# Side-chain edits at a nanobody interface with an actinomycete protein

The target was an oxidoreductase C-terminal domain-containing protein from Actinomycetes.

Target sequence, possibly one domain of the protein: MPWFWSDQFDLKLQIAGLWTGHDYYVVRGVPERESFSVLYYRDDDLMAVASVNAPSDYMVVRKALTQESTIRAEDARDVSVSLRELIRPLPGNVRRRRRRP

Starting nanobody (VHH), numbered sequentially like the target: EVQLVESGGGVVQPGGSLRLSCVASRIDVEFSFIAWYRQTPGNQRDWLATIFAGNPILYADSVKGRFTVSRDNAKNTVYLQMNSLRPEDTALYYCRDLRNNYWGQGTLVTVSS

Here is the predicted structure of the unmutated complex.
Amino acid sequence: MPWFWSDQFDLKLQIAGLWTGHDYYVVRGVPERESFSVLYYRDDDLMAVASVNAPSDYMVVRKALTQESTIRAEDARDVSVSLRELIRPLPGNVRRRRRRP
Amino acid sequence: EVQLVESGGGVVQPGGSLRLSCVASRIDVEFSFIAWYRQTPGNQRDWLATIFAGNPILYADSVKGRFTVSRDNAKNTVYLQMNSLRPEDTALYYCRDLRNNYWGQGTLVTVSS
């Protein structure tokens, strides 16, 4: 991409979750190529994603947030592994999860 | 419609500083994703930095340590503070709203003796 005329000015921004209260973030991908995601975390809990031309990351995080799953921040930095393969269920703690049987 | 107006460009000597402003209308910069680019004649626009909703800020390697992005929500403005300017920083500078893919008109920065 950096040596071609491209549609680098045509961006698709996709957002899932809410960033309010985050205390750190992870960048996954290549911002200079406008293909990347910012994953928002609070206390190591995944809260949100903002993806620029990275629809697969967006879809995976959206699914994780709706299914009480997460992606570990240290694993998410590694672009050689698909986020889909990094989804993990949230550890079971009934008091913390707010789910009731 | 979203409107972005850049300002603050001008002529400055090498080693000098300028602060560019990107004043937004019809969006709230607090909840926006605003990026800065620059363009020299005959070249594509180069990405410089992006400020995200919730305040993550990403910089291109070429400007890290010299340029700083900030936001003033009360003035609905995003700033690009440019320090230690070099002749190769001479360009048109643009801000962009990434959600709506809207560009401002650009402000010219000239770095020369």

All structures and outcomes below were predicted computationally, and none has been tested by experiment.

## The CDR3 and CDR1 loops

The first round made R99E+N101Q in the binder's CDR3. R99 had grazed target L13 and I15, while N101 had hydrogen-bonded to the backbone of target L11. The predicted hold on the target was looser, so the starting design remained the current lead. Q101 kept the hydrogen bond and E99 brushed L13, but the salt bridge from binder R96 to target E34 disappeared. A new negative charge may have disturbed that pairing, although the edits could not be separated.

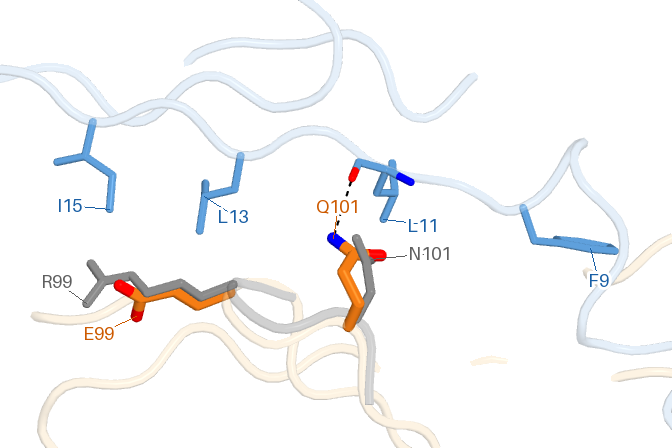
R99E+N101Q near target F9, L11, L13 and I15, with old side chains in gray, new ones in orange and target residues in blue. Only one of the repeated predictions is pictured each time, with dashes for its possible hydrogen bonds; some don't hold up in repeat predictions, and the text doesn't count them.

Round 2 replaced the same lightly engaged arginine through R99L alone. The predicted change in binding was a decrease, and the edit was dropped. L99 settled against target L13, while binder R45 lost a backbone hydrogen bond with target Q8. The closer hydrophobic contact brought no benefit, and the contacts did not clearly explain why.

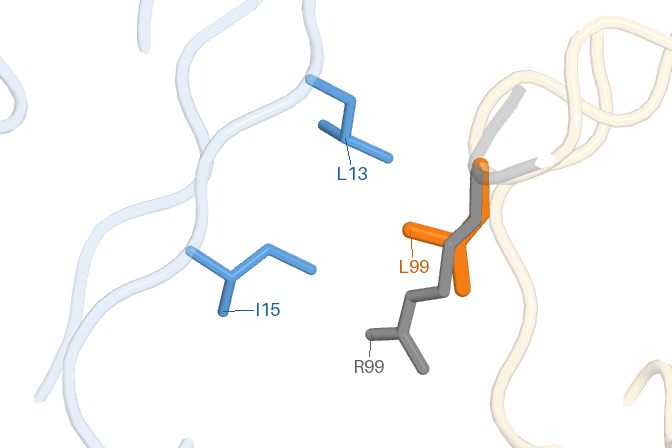
R99L beside target L13 and I15.

Round 3 tested F31N in CDR1, where the phenylalanine had rested on target W19. Carrying it, the binder was predicted to bind about as well as the current lead, which was retained. N31 still lay against W19, suggesting that this contact did not require an aromatic ring.

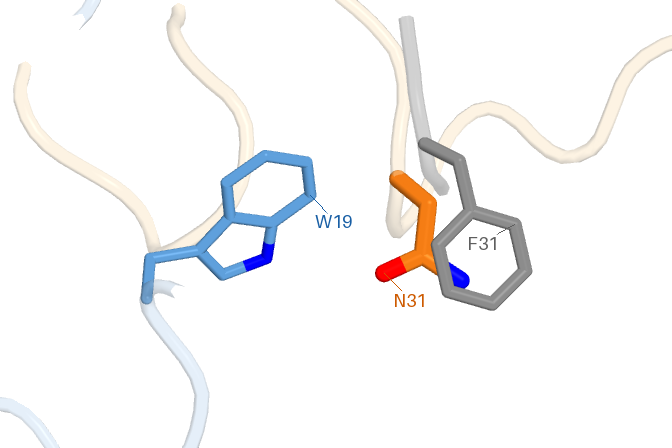
F31N beside target W19.

## CDR2 and the target's strands

Round 4 introduced I57K at a CDR2 residue that had only skimmed target Y25. Predicted binding held roughly steady, and the edit was not kept. K57 formed a backbone hydrogen bond with Y25, and binder R99 moved against target L13. Backbone bonding needs no particular side chain, so the lysine itself probably contributed little.

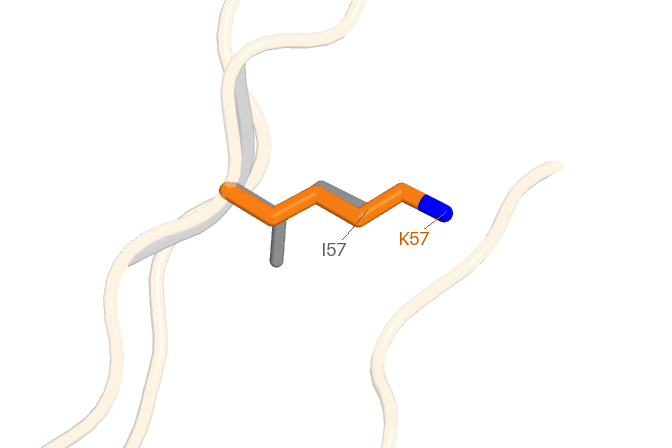
I57K, with no target residue near enough to be drawn.

In round 5, F52M replaced a CDR2 ring that had lain against target F36, V38 and A50. The modelled grip tightened, and this design became the current lead. M52 kept F36 and V38 but gave up A50, while binder A60 met target E32. Flexible methionine may have fitted these hydrophobic strand residues better than a rigid ring. The bond between binder R45 and target Q8 vanished here too, so it was apparently dispensable.

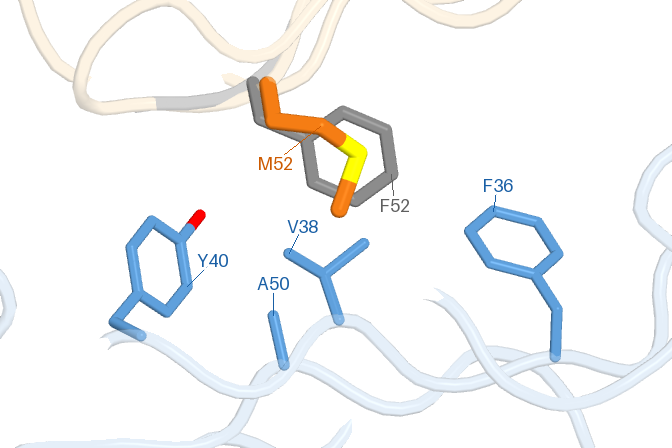
F52M among target F36, V38, Y40 and A50.

Round 6 combined M52F+R99E, removing the methionine from target F36 and V38 and the arginine from the edge of target L13 and I15. The result was a large predicted decrease in binding, and both edits were discarded. F52 regained target A50 and E99 leaned on L13, but binder R96 lost its salt bridge to target E34, and binder N101 its bond to target L11. Undoing F52M presumably explained some of the decline. The salt bridge had now broken in both designs containing E99, casting suspicion on that charge.

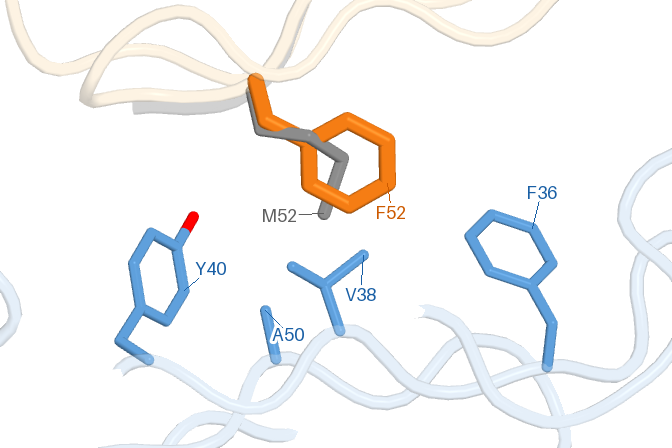
M52F among target F36, V38, Y40 and A50.

Round 7 paired Y59V in CDR2 with L98R in CDR3. Binder Y59 had made no lasting contact, whereas L98 had rested on target L11. With Y59V+L98R, the binder was expected to be far weaker than the current lead, and neither edit was kept. The complex could not be modelled reliably, leaving no contacts to interpret. A charge beside hydrophobic L11 was a plausible cause, but losing Y59 might also have unsettled the nanobody.

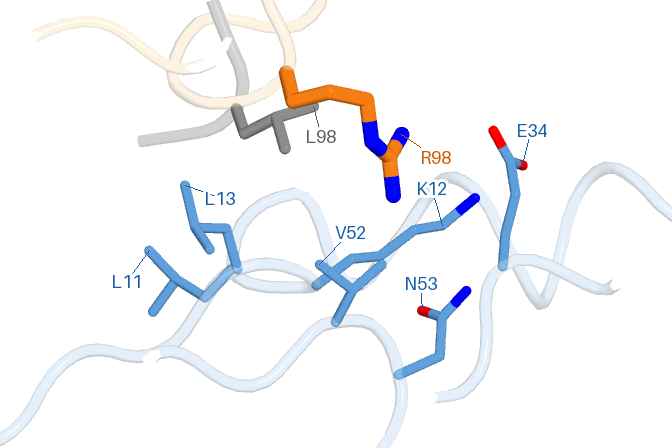
L98R near target L11, L13, E34 and V52.

Round 8 made A53M in CDR2, where alanine had touched target W19 and formed a backbone hydrogen bond with target Y40. Predicted binding worsened sharply, and the edit was rejected. M53 kept both contacts and reached target I15, but the binder shifted: its F33 left I15, its Y37 no longer lay against target E34, and its P56 left target V38. The long side chain probably needed more room than the site offered.

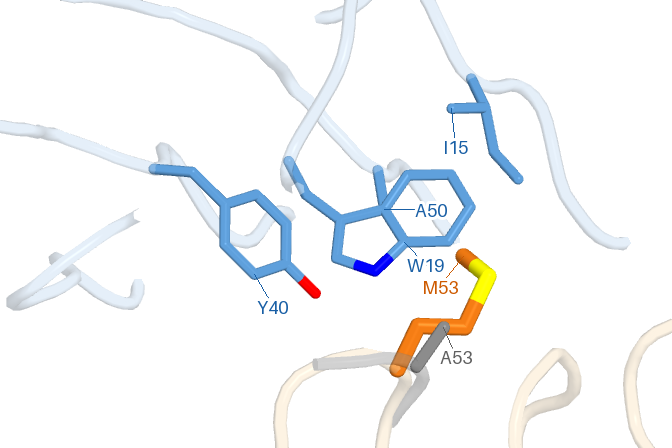
A53M among target I15, W19, Y40 and A50.

In round 9, L58E replaced a CDR2 leucine lying against target P31 and F36. The computed hold was looser, and the current lead stood. E58 touched target V27 and P31 but not F36, and the binder moved, separating its A53 from target W19. A carboxylate was probably ill suited to this nonpolar patch.

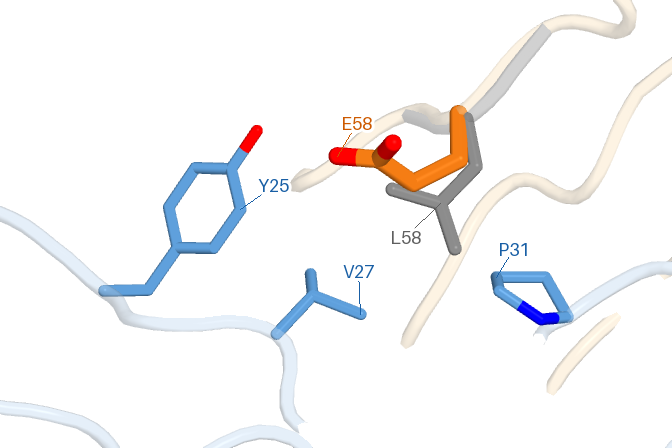
L58E near target Y25, V27 and P31, with the previous binder superimposed on the new pose.

Round 10 shortened that leucine through L58A, again altering the contact with target P31 and F36. The predicted decrease in binding was large, and leucine was retained. A58 touched target V27 and F36 but missed P31, and binder N101 lost its bond to target L11. Since alanine fared even worse than glutamate, the position seemed to need bulk as well as nonpolar character.

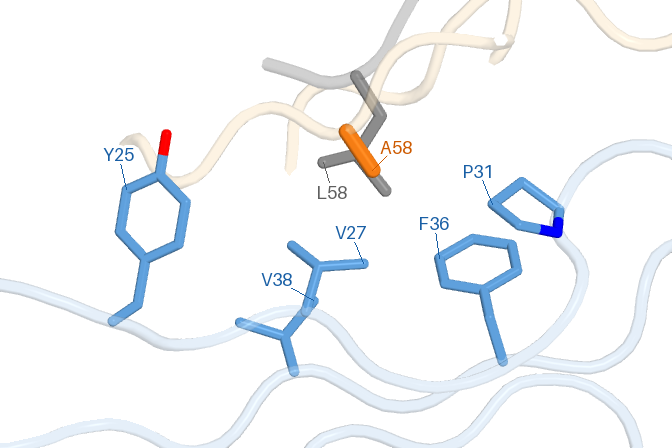
L58A near target Y25, V27, P31, F36 and V38.

## Target loops and the adjoining hydrophobic surface

Round 11 introduced F31L+R96I. Binder F31 had rested on target W19, while R96 in CDR3 had touched target L11, hydrogen-bonded to the backbone of target F9 and formed the salt bridge with target E34. Carrying both edits, the binder was predicted to be weaker than the current lead, and they were set aside. L31 only grazed W19, and I96 lay against F9 without either polar interaction, although binder R45 now paired with E34. The earlier tolerance of F31N made R96I the likelier cause, without proving it.

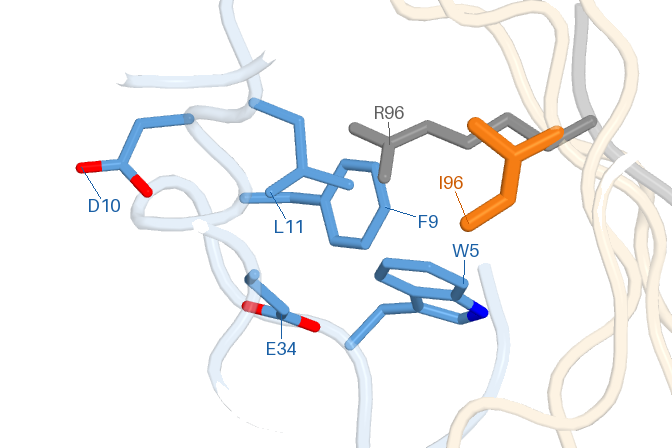
R96I near target W5, F9, D10, L11 and E34.

Round 12 tested P56G in CDR2, where proline had nestled against target Y25, V38 and Y40. Modelled binding worsened greatly, so proline stayed. G56 retained only a faint contact with Y25, and binder M52 lost target F36. Glycine probably both emptied the site and loosened a loop that proline had stiffened.

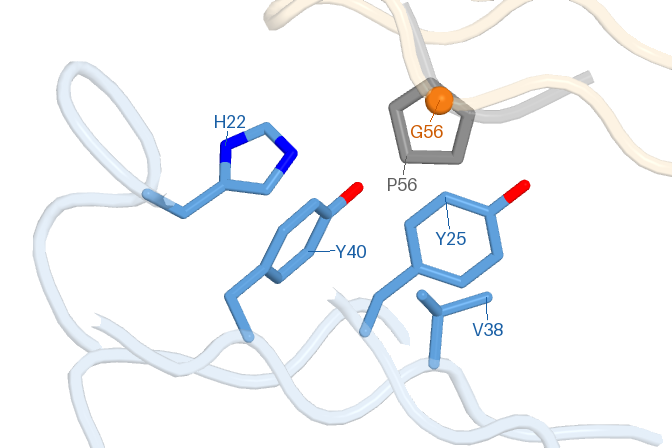
P56G near target H22, Y25, V38 and Y40.

In round 13, M52L exchanged the methionine on target F36 and V38 for a branched residue. The predicted grip loosened, and the edit was dropped. L52 reached only V38, which binder P56 no longer touched. Hydrophobicity alone appeared insufficient, with methionine's length and flexibility probably mattering too.

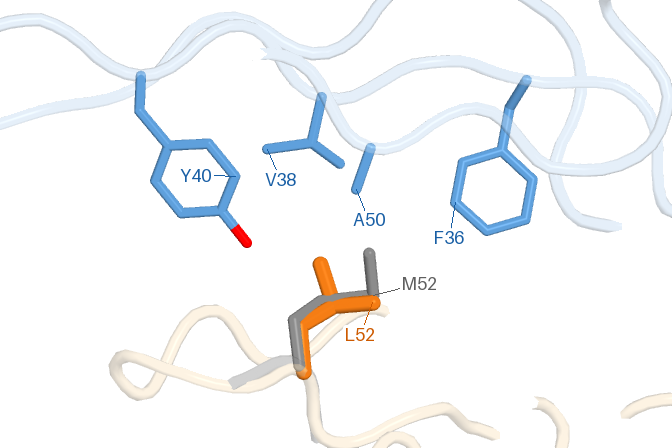
M52L among target F36, V38, Y40 and A50.

Round 14 made L98Y at the CDR3 leucine resting on target L11. The predicted change in binding was an increase, and the design, now carrying F52M+L98Y, became the current lead. Y98 kept L11 and extended to target F36 and V52, while binder R99 closed on target L13. The ring probably covered hydrophobic surface beyond leucine's reach. The gain came despite lost hydrogen bonds from binder D61 to target E32 and from binder N101 to target L11.

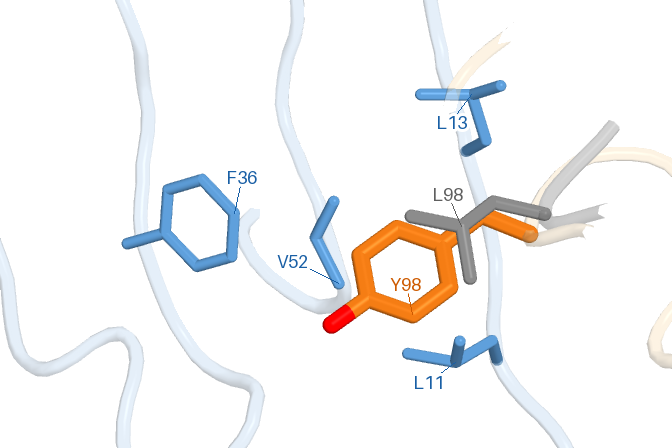
L98Y among target L11, L13, F36 and V52.

Round 15 applied A53V to the alanine that touched target W19 and bonded through the backbone to target Y40. Carrying it, the binder was expected to differ little from the current lead, which was kept. V53 preserved these interactions and added packing against target I15 and Y40. However, binder F33 moved from I15 toward target F36 and V52, binder M52 lost F36, and binder G54 lost its backbone bond with target H22. Compact valine apparently fitted, but displaced its neighbours enough to cancel any gain.

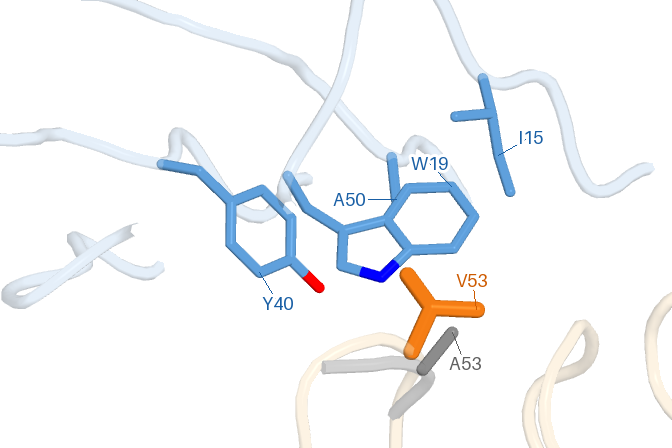
A53V among target I15, W19, Y40 and A50.

Round 16 retested M52L with Y98 present, the methionine still lying against target F36 and V38. Predicted binding worsened, and methionine was retained. L52 again touched only V38, and the bond between binder G54 and target H22 was lost. The repeated result strengthened the inference that this position needed to reach F36.

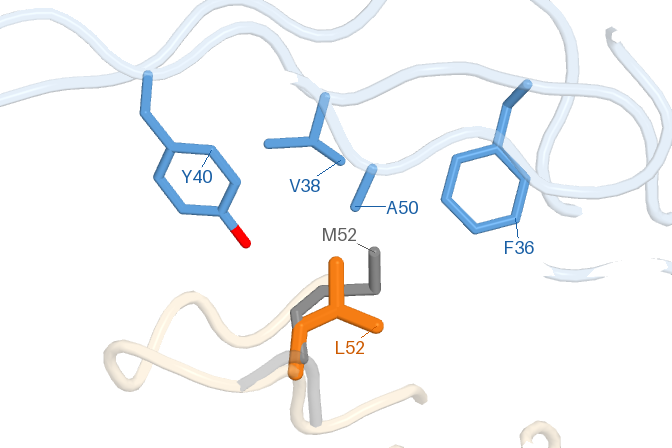
M52L in the Y98 background, near target F36, V38, Y40 and A50.

Round 17 combined F33T+A53V. Binder F33 in CDR1 had covered target L13, I15 and A50, while A53 had engaged target W19 and Y40. The modelled hold was tighter, and both edits entered the current lead. T33 merely brushed L13, V53 added I15 to the alanine's contacts, and binder N101 regained its bond to target L11. Because A53V alone had been neutral, the gain depended on F33T, either by itself or together with valine. Removing the ring may have relieved crowding around I15, but F33T was never tested alone.

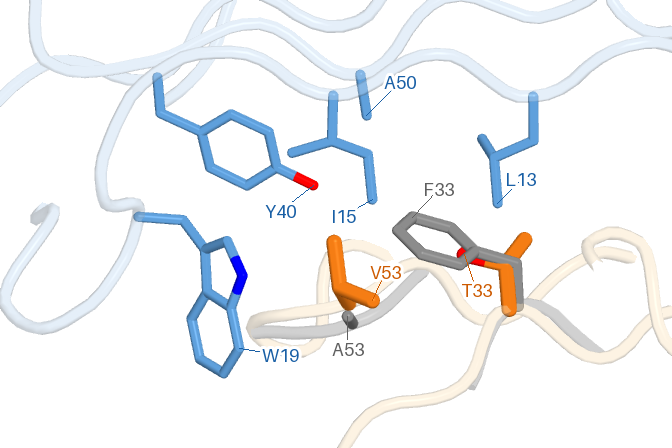
F33T+A53V near target L13, I15, W19, Y40 and A50.

Round 18 made P56F, replacing a proline that now lay against target Y25 and Y40. The predicted change in binding was a steep decrease, and the edit was discarded. F56 touched both tyrosines and target V38, but binder M52 lost V38 and binder F31 lost target W19. The ring may have pushed its neighbours aside. With glycine also unfavourable, proline's compact, constrained shape seemed important.

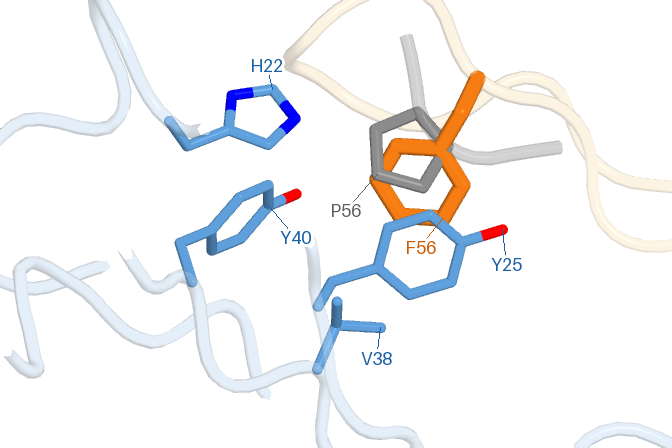
P56F near target H22, Y25, V38 and Y40.

## The assembled interface

The best design overall came from round 17 and carried F33T+F52M+A53V+L98Y. It was predicted to bind far better than the starting nanobody, with a confidently modelled interface.

Its sequence was: EVQLVESGGGVVQPGGSLRLSCVASRIDVEFSTIAWYRQTPGNQRDWLATIMVGNPILYADSVKGRFTVSRDNAKNTVYLQMNSLRPEDTALYYCRDYRNNYWGQGTLVTVSS

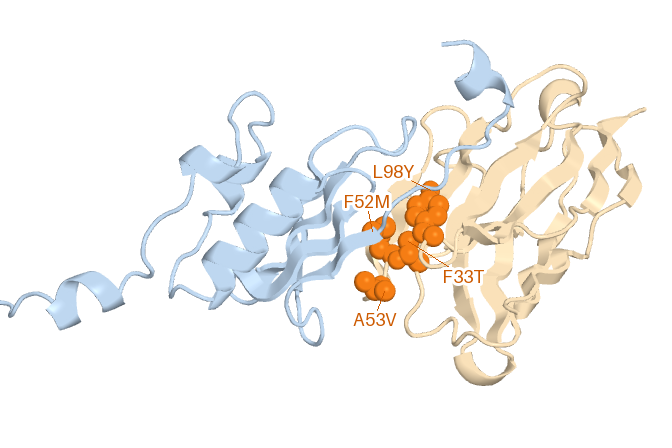
The whole complex, with the target in pale blue, the binder in pale orange and the side chains that differ from the start as orange spheres.

The predictions favored a well-fitted hydrophobic CDR2: flexible M52 on target F36 and V38, compact P56 against target Y25 and Y40, and bulky, nonpolar L58 over target V27, P31 and F36. Binder position 53 suited a small residue beside target I15 and W19, with valine best when accompanied by T33. In CDR3, they favored aromatic Y98 on target L11 and V52, and probably a positive R96 paired with target E34. The binder's framework supported these contacts, with Y37 hydrogen-bonded to target E34 and W47 against target P31 and E32. Binder positions 31 and 57 each tolerated a polar replacement.

On the binder, the predictions argued against leucine or phenylalanine at 52, a long side chain at 53, glycine or an aromatic ring at 56, and a small or acidic residue at 58. Replacing R99 did not help, and designs with glutamate at 99 or arginine at 98 fared poorly, although those edits were tested only in combination. Added contact was favored where it left neighbouring residues well seated, and seldom where it displaced them.